Substitutions in an antibody against a HicA family toxin

The target is a HicA family toxin from a type II toxin-antitoxin system of Methylobacterium. The starting antibody Fv sits where a helix runs through a turn into a strand, and it also reaches neighbouring loops and a second helix.

Target sequence: MAAVTPAAAIDRARALLVAEGFVEVGQGTRGESFYFSLPGAEGQLRVANHPRTPRQRLKHPEVVASLVVAEPLSEAALRGRLSATLRDFRARRGQPTMAIKPPRQL

Starting design: VH: EVQLVQSGPEVKKPGASIKVSCRASGYTVGIHQVTWVRQAPGQGLEWMGWIGGFFELTNSAQKFQGRVTMTTDTSTSTAYMEVRSLRSDDTAVYYCARLGYGSPDSDASDYWGQGTLVTVSS VL: DIVMTQSPLSLPVTLGQPASISCRSSRGVVNSNGYTFLNWFQQRPGQSPRRLIHNASYRFSGVPDRFSGSGSRTDFTLKISRVEAEDVGVYYCMQYFNSPPTFGQGTKVEIK

Co-folded model of the target and the binder:
Amino acid sequence: MAAVTPAAAIDRARALLVAEGFVEVGQGTRGESFYFSLPGAEGQLRVANHPRTPRQRLKHPEVVASLVVAEPLSEAALRGRLSATLRDFRARRGQPTMAIKPPRQL
Amino acid sequence: EVQLVQSGPEVKKPGASIKVSCRASGYTVGIHQVTWVRQAPGQGLEWMGWIGGFFELTNSAQKFQGRVTMTTDTSTSTAYMEVRSLRSDDTAVYYCARLGYGSPDSDASDYWGQGTLVTVSS
Amino acid sequence: DIVMTQSPLSLPVTLGQPASISCRSSRGVVNSNGYTFLNWFQQRPGQSPRRLIHNASYRFSGVPDRFSGSGSRTDFTLKISRVEAEDVGVYYCMQYFNSPPTFGQGTKVEIK
């Protein structure tokens, strides 16, 4: 399972989130960070190639979980990291019917 | 070409359960999220919930909590929605849909099932 | 729950004339990024619903450009610049800012 660049892994994560039902509701000005909402739930999930600065945290206080991809990842590693990020998202916003299963292998 | 085909109409008594199926065809790998919406006769649309494709996250309207279960079977590309403890006011056409909520810059396609009439009467 | 209020509920129109449908939310439906959590749906007689507009003003692929959406925060409008026979049906706005997503009551468009 070959690792892909951070940009490609982020593009893959964006596709997986959309397939899961998230809506991409914003981007950073350099096109390196992407913000997602889940219809019917509070809070946002962030995907980016860098962690947030304190200023960025103040700009987007609604972000409750982040996936940061700063180095190449395999598909399996990406799915595992995204699953962990979704657990954080659920925990931070207490969704009454959210259930998480292990990611499917390709 | 993606199609969503739902199970046929059903008549149920109050207190029973109904499980509506929604089969995706023309789909390649996995199943995308599925949204469930209902429409009582002569009435407007009502959102019920959705279930994600890969991680099967669910979200349902509070009024249905405790009696609605949504599941998927990826081996058959089929989503299911079960409503338990049926009441006469659950009589409706139930729709499944794959609603594409893509990025602001991208198109996403929507697909709708044909609807399943569920009649709840004594 | 966020209440979505449409007006009018019934809209008889003449073919080729414009039509305008209003939708008001009981709360703001725009996030800090400026994304507006508002859809417009069309349901033709005897058919499944079809989404026309998302993010308040963005037409879906395959939706004719005679449909346009506009509005801000709580007040939204769907316009049909020139009504065609195929536009008969019920139109719904929907918010998905908060749980549960909710629809307006619907506006029935019919030809005079």
């Amino acid at each position: 399972m070959a690792a892909v660049t951070p940009a490609a892994a982020i593009d893959r994560a964006r596709a997986l989130l959309v397939a899961e039902g998230f809506v991409e509701v914003g981007q950073g000005t350099r096109g390196e960070s992407f913000y997602f909402s889940l219809p019917g739930a509070e809070g946002q999930l962030r995907v980016a190639n860098h962690p947030r600065t304190p200023r960025q945290r103040l700009k987007h206080p609604e972000v409750v979980a982040s996936l940061v991809v700063a180095e190449p990842l395999s598909e399996a590693a990406l799915r595992g990291r995204l699953s962990a990020t979704l657990r954080d998202f659920r925990a931070r916003r207490g969704q009454p019917t959210m259930a998480i299963k292990p990611p499917r292998q390709l | 070409e993606v199609q969503l085909v739902q199970s046929g109409p059903e008549v149920k008594k109050p207190g029973a359960s109904i499980k509506v199926s929604c089969r995706a065809s023309g789909y390649t790998v996995g199943i995308h999220q599925v949204t469930w919406v209902r429409q009582a006769p002569g009435q407007g649309l009502e959102w019920m919930g959705w279930i994600g494709g890969f991680f099967e996250l669910t979200n349902s309207a509070q009024k249905f909590q405790g009696r609605v279960t949504m599941t998927t079977d990826t081996s058959t590309s089929t989503a299911y929605m079960e409503v338990r403890s049926l009441r006469s006011d659950d009589t409706a056409v139930y729709y499944c849909a794959r609603l594409g909520y893509g990025s602001p810059d991208s198109d996403a396609s929507d697909y709708w099932g044909q609807g399943t009439l569920v009649t709840v009467s004594s | 729950d966020i209440v979505m209020t449409q007006s009018p509920l019934s809209l008889p129109v003449t073919l080729g004339q414009p039509a305008s449908i209003s939708c008001r939310s009981s709360r703001g439906v725009v996030n800090s990024n400026g994304y507006t959590f508002l859809n417009w749906f069309q349901q033709r007689p005897g058919q499944s619903p079809r989404r026309l507009i998302h993010n308040a003003s963005y037409r879906f692929s395959g939706v004719p450009d005679r449909f346009s959406g506009s509005g801000s925060r709580t007040d939204f409008t769907l316009k049909i610049s020139r009504v065609e026979a195929e536009d008969v049906g019920v139109y719904y706005c929907m918010q998905y800012f908060n749980s549960p997503p909710t629809f307006g009551q619907g506006t029935k468009v019919e030809i005079k």

Antibody residues carry a VH or VL label and are numbered sequentially along each chain; unlabelled residues belong to the target. All structures and binding effects here are computed, and none is an experimental measurement. The starting design is the first running best.

1. What does VH F54R + VH L57T + VL N98L do? Result: It is predicted to weaken binding greatly, and no reliable pose emerges. In CDR-H2, VH Phe54 rests against Leu16 and Arg79, and VH Leu57 against Glu20, Met98 and Ile100, while VL Asn98 only grazes Gly40. Exchanging hydrophobic side chains for charged or polar ones may undo this packing, but no substitution can be blamed individually.

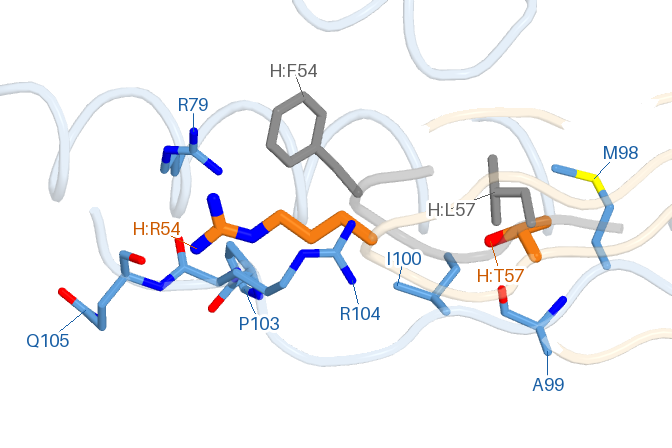
VH F54R and VH L57T are laid onto the earlier pose near Arg79, Met98 and Ile100, with old side chains gray, new ones orange and target residues blue. Only one of the repeated predictions is pictured each time, with dashes for its possible hydrogen bonds; the text counts only contacts that most of the models share.

2. How does VH E56M + VH T58P + VL N31G fare? Result: Predicted binding falls sharply, with no dependable pose. The backbone of VH Glu56 hydrogen-bonds to Glu20 in the running best, whereas VH Thr58 and VL Asn31 make only marginal contact. Proline could distort CDR-H2 and glycine could loosen CDR-L1; the design does not separate these possibilities.

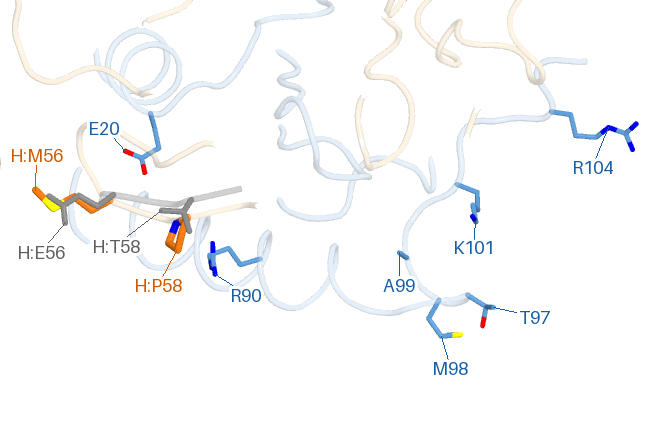
VH E56M and VH T58P are shown with target residues including Glu20, Arg90 and Met98.

3. What follows from VH F54V + VH P104E + VL Y96R? Result: The model predicts much weaker binding and cannot place the antibody with confidence. Valine shortens the side chain facing Leu16 and Arg79. VH Pro104 lies against Glu24, which might repel a glutamate, and VL Tyr96 covers Pro39, a nonpolar partner ill suited to arginine. Any of these could contribute.

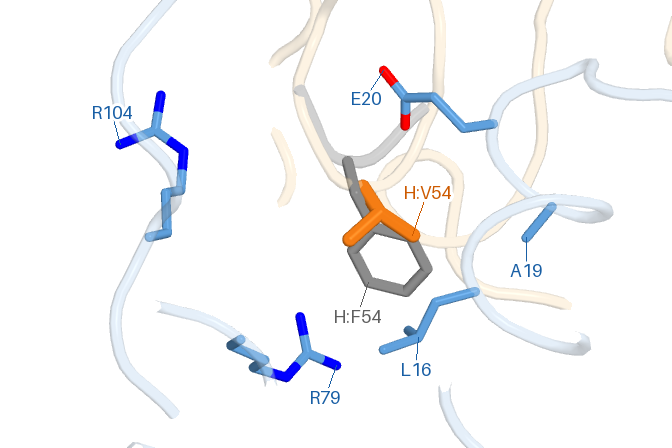
VH F54V is shown with Leu16, Glu20 and Arg79.

4. What is the effect of VL N31H, in CDR-L1? Result: This substitution alone is predicted to weaken binding severely, leaving the pose unresolved. VL Asn31 only brushes Val25, Ser37 and Gln44, so its contacts do not explain so large an effect. A ring may crowd this spot, or asparagine may help shape the loop.

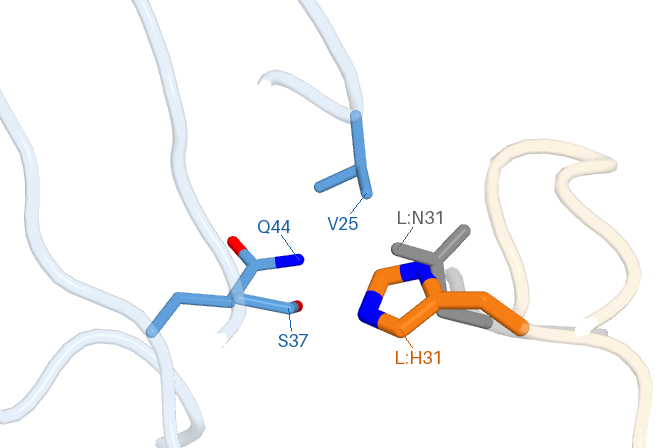
VL N31H is shown with Val25, Ser37 and Gln44.

5. How does VH G102I + VH S103T + VL Y96L compare? Result: Predicted binding is about the same. In CDR-H3, VH Ile102 loses the glycine's faint contacts, and VH Thr103 skims Val18 where serine lay against Glu24. VL Leu96 packs against Pro39 as tyrosine did, suggesting that another hydrophobic side chain can serve there. VH Leu57 gains contact with Phe22, but the running best stays.

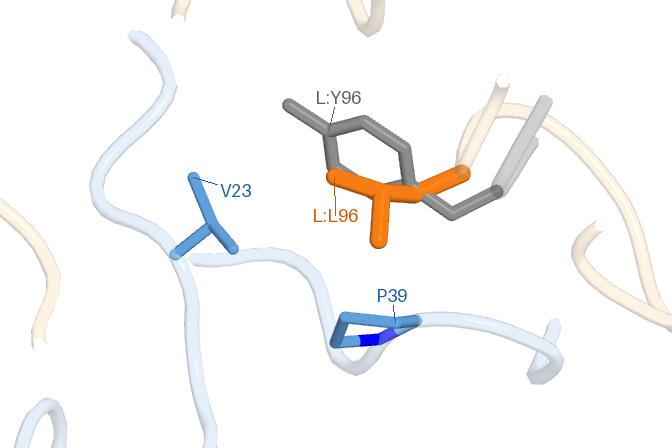
VL Y96L is shown with Val23 and Pro39.

6. What happens with VH T58A + VL N33G + VL S99E? Result: A large loss of binding is predicted, and no credible pose is found. Glycine removes the amide with which VL Asn33 hydrogen-bonds to Gln44. Glutamate brings bulk and charge to where VL Ser99 sits against Gly40. Both are plausible costs, though the change at the lightly engaged VH Thr58 cannot be excluded.

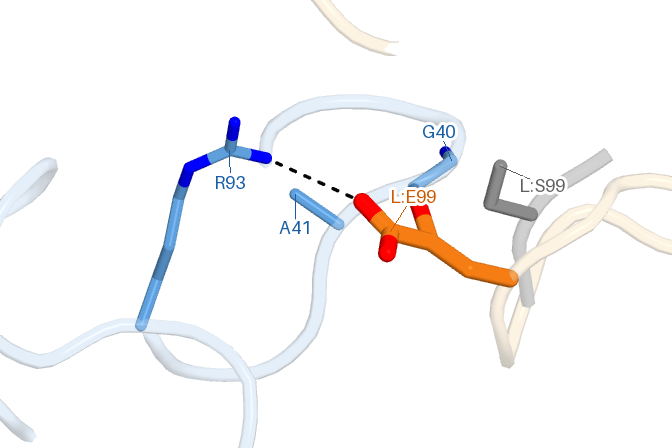
VL S99E is shown with Gly40, Ala41 and Arg93.

7. What does VH G102A + VL N98G + VL P101L do? Result: It is predicted to strengthen binding greatly and becomes the running best. In CDR-L3, VL Leu101 packs against Pro39, where proline only grazed Gly40. VH Ala102 and VL Gly98 touch the target lightly, as their predecessors did. VL Asn33 moves its packing from Gly26 to Val25, and VH Ser103 leaves Glu24. Added hydrophobic cover on Pro39 is a likely contributor, but the credit belongs to the set.

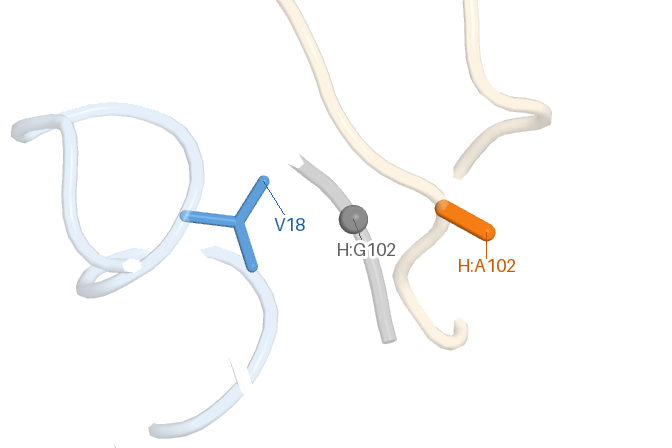
VH G102A is shown with Val18.

8. What is the effect of VH F55L, in CDR-H2? Result: Predicted binding strengthens, and the substitution is carried forward. Leucine keeps the backbone hydrogen bond to Glu20 and the packing against Ser83 and Leu86, while giving up packing on Glu20 and Leu82. VH Trp50 and VH Gly53 gain hydrogen bonds to the backbone of Glu20 and Ala19, respectively, and VH Trp50 settles against Pro39. Some contacts go, including a salt bridge from VH Glu56 to Lys101. The smaller side chain may let the loop seat better at the end of the helix.

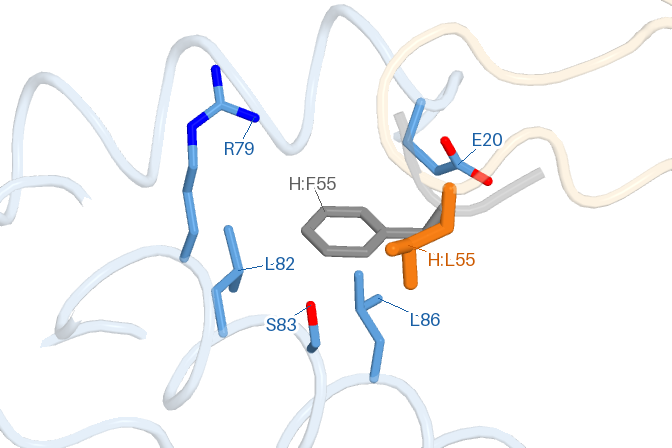
VH F55L is shown with Glu20, Leu82, Ser83 and Leu86.

9. How does VH E56G, next along that loop, fare? Result: The model predicts essentially unchanged binding, so the running best stands. The hydrogen bond to Glu20 comes from the backbone, and glycine still makes it. The glutamate side chain appears dispensable in this pose.

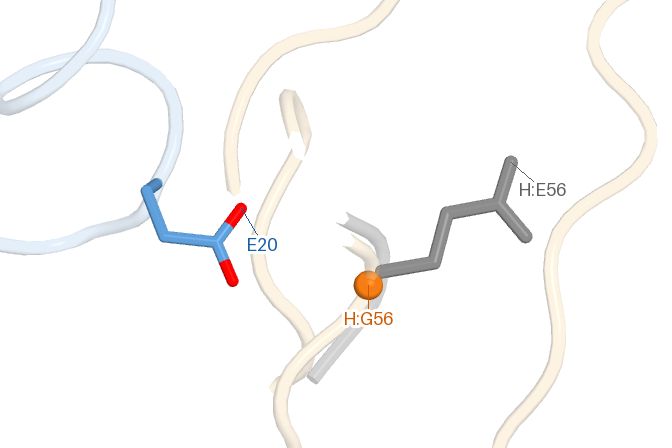
VH E56G is shown with Glu20.

10. What follows from VH T28S + VH F54Y + VH E56G? Result: Predicted binding holds level, and the design is not kept. VH Tyr54 preserves the phenylalanine's packing and adds hydrogen bonds to Ser83 and the Arg79 backbone. However, VH Gly56 now only skims Glu20, and VH Leu55 loses Ser83, so gains and losses may cancel. VH position 28 stays clear of the target.

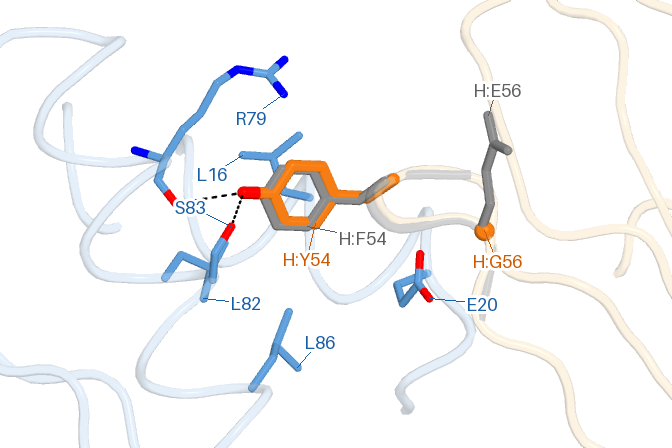
VH F54Y and VH E56G are shown with Glu20, Arg79, Ser83 and Leu86.

11. What does VL F97R do in CDR-L3? Result: No appreciable change in binding is predicted, and the running best remains. VL Phe97 lies at the fringe of Gly40 and Ala41, and VL Arg97 forms a backbone-to-backbone hydrogen bond with Gly40. Neither side chain seems to do much at the interface.

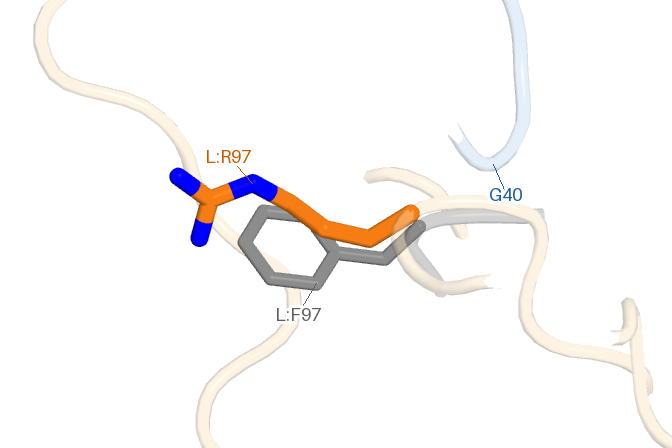
VL F97R is shown with Gly40.

12. What about VH G30T, in CDR-H1? Result: It is predicted to leave binding much as it is and is not carried forward. Neither glycine nor threonine makes lasting contact with the target, which probably explains the indifference.

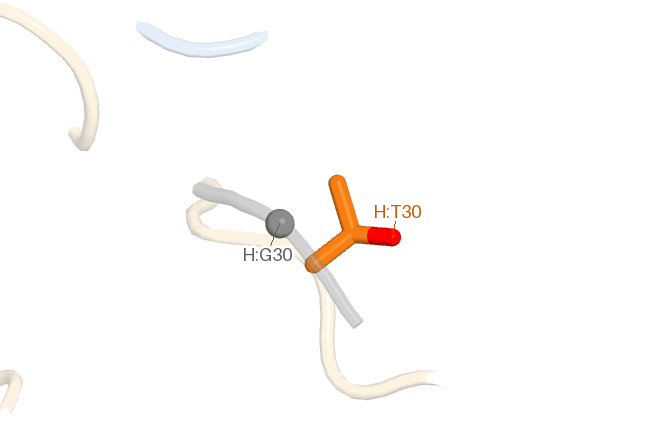
VH G30T is shown, with no target residue near enough to draw.

13. How does VH G52N + VH F54Y + VL F60D compare? Result: The design is predicted to strengthen binding and becomes the running best. The pose shifts. VH Asn52 hydrogen-bonds to the Glu20 backbone, which glycine only brushed. VH Tyr54 packs against Glu20 and Leu86 and bonds to Ser83, leaving Leu16, Arg79 and Leu82 behind. VH His32 gains a hydrogen bond to Glu20, VH Trp50 switches its bond from the Glu20 backbone to that of Pro39, and VH Gln33 loses its bond to Ala19. VL position 60 stays off the target. Since tyrosine brings no net gain in design 10, the asparagine or the combination may matter, but neither is isolated.

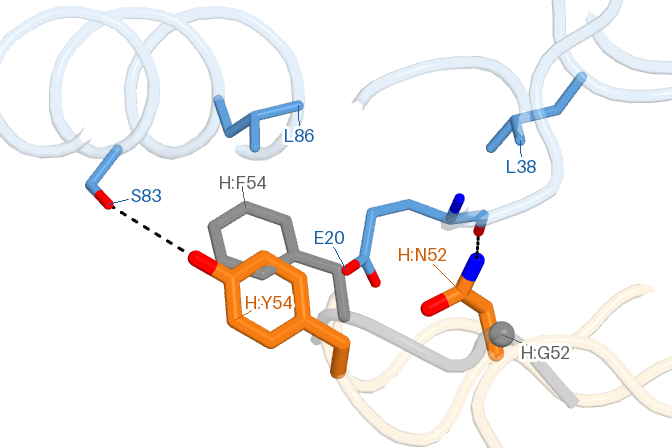
VH G52N and VH F54Y are shown with Glu20, Leu38, Ser83 and Leu86, the old binder laid onto the new pose.

14. What happens with VH Y101H + VL G98P + VL S99D? Result: Predicted binding drops steeply, and the pose becomes uncertain. Histidine offers Val23 less hydrophobic surface than VH Tyr101 does. Proline may bend CDR-L3 just where VL Ser99 makes a backbone hydrogen bond with Gly40. Design 6 also puts an acid at VL position 99 and fares similarly, though neither tests it alone.

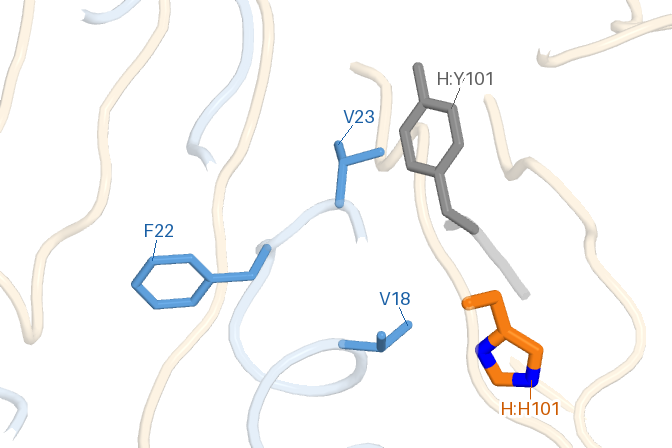
VH Y101H is laid onto the earlier pose near Val18, Phe22 and Val23.

15. What does VH Y54I + VH S103Y + VL Y35H do? Result: It is predicted to weaken binding, so the running best holds. VH Ile54 loses the Ser83 hydrogen bond and Leu86 packing, and hardly reaches Glu20. VH Tyr103 lies against Glu24, whereas serine fits against Ala15 and Val18, and VH Pro104 loses Asp11. VL His35 keeps Val25 but gives up Val23 and Glu24. The cost could come from any of these sites.

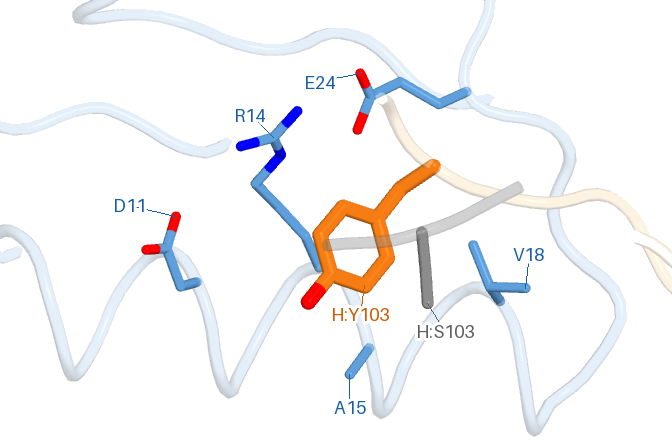
VH S103Y is shown with Asp11, Ala15, Val18 and Glu24.

16. What is the effect of VL S32G, in CDR-L1? Result: Binding is predicted to stay about level, and the substitution is not adopted. The serine's hydrogen bond to Glu62 disappears, as does the packing of VL Tyr96 on Val23. A peripheral hydrogen bond may be worth little when water can replace it.

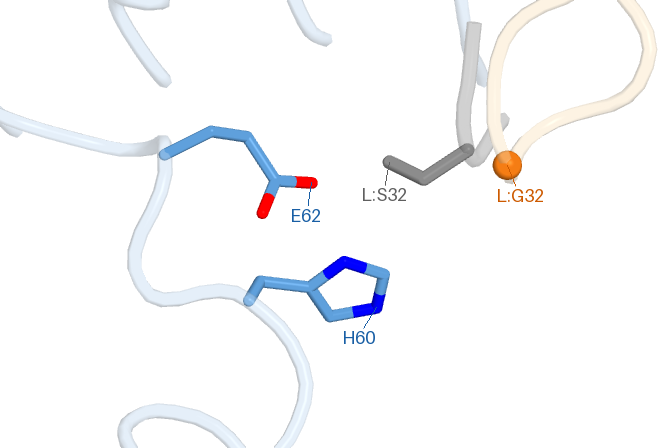
VL S32G is shown with His60 and Glu62.

17. How does VL Y35M, in the same loop, fare? Result: The model predicts far weaker binding, and the running best stays. VL Tyr35 lies along Val23, Glu24 and Val25; methionine lies along Glu24, Val25 and Gly26 in a shifted pose. VL Phe37 picks up Val23, and VL Asn33 bonds to the Val25 backbone. Yet VH Leu55 and VH Asn59 lose hydrogen bonds to Arg90 and Pro39, respectively, and VH Ser103 leaves Ala15. Histidine also loses Val23 in design 15, suggesting that the larger tyrosine ring helps position the whole Fv.

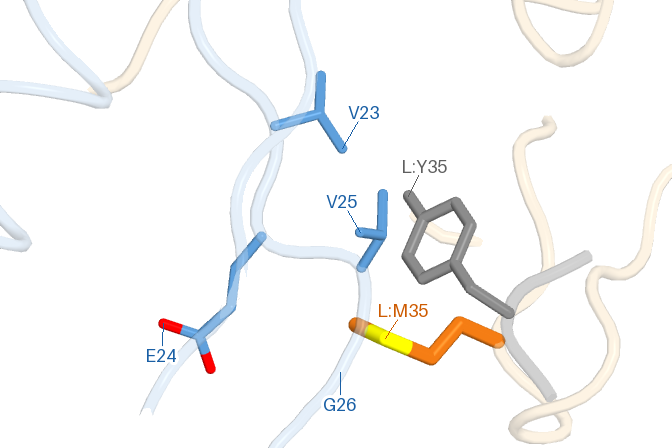
VL Y35M is shown with Val23, Glu24, Val25 and Gly26.

18. What follows from VH R98T + VH S103A + VH D105N, all in CDR-H3? Result: Predicted binding scarcely changes, and the design is not kept. VH positions 98 and 105 lose only glancing contacts. VH Ala103 keeps Val18 but loses Ala15, and VH Pro104 leaves Asp11. This edge of the interface seems to tolerate modest trimming.

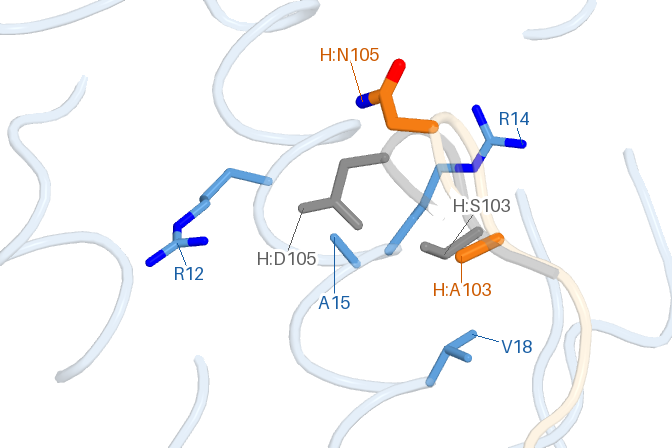
VH S103A and VH D105N are shown with Arg12, Arg14, Ala15 and Val18.

The best design overall is design 13, which carries VH G52N + VH F54Y + VH F55L + VH G102A + VL F60D + VL N98G + VL P101L. It is predicted to bind far more strongly than the starting design, with a confidently modelled interface.

Final design: VH: EVQLVQSGPEVKKPGASIKVSCRASGYTVGIHQVTWVRQAPGQGLEWMGWINGYLELTNSAQKFQGRVTMTTDTSTSTAYMEVRSLRSDDTAVYYCARLGYASPDSDASDYWGQGTLVTVSS VL: DIVMTQSPLSLPVTLGQPASISCRSSRGVVNSNGYTFLNWFQQRPGQSPRRLIHNASYRDSGVPDRFSGSGSRTDFTLKISRVEAEDVGVYYCMQYFGSPLTFGQGTKVEIK

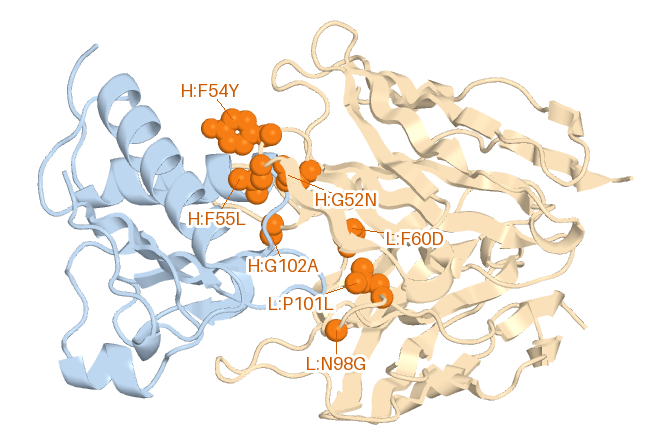
The final complex is shown with the target pale blue, the binder pale orange and side chains that differ from the start as orange spheres.

Around Glu20, the predictions favor hydrogen-bonding partners, supplied by VH His32 and VH Asn52. Against Leu86 they favor an aromatic ring at VH position 54, and leucine over phenylalanine at VH position 55. On the Val23 to Val25 strand they favor broad aromatic cover, most clearly from VL Tyr35, alongside VH Tyr101 and VL Phe37, with the amides of VL Asn31 and VL Asn33 bonding to the Val25 backbone and Gln44. At Pro39 and Gly40 they favor hydrophobic packing, as from VL Leu101, together with hydrogen bonds to the target's backbone. Small side chains appear to suit VH positions 102 and 103, beside Val18.

The clearest substitutions to avoid are VL N31H and VL Y35M, each predicted to be very costly alone. Acids at VL position 99, prolines at VH position 58 or VL position 98, and nonaromatic residues at VH position 54 are suspect, though seen only in combinations. The predictions leave more freedom at VH positions 30 and 56 and VL positions 32 and 97.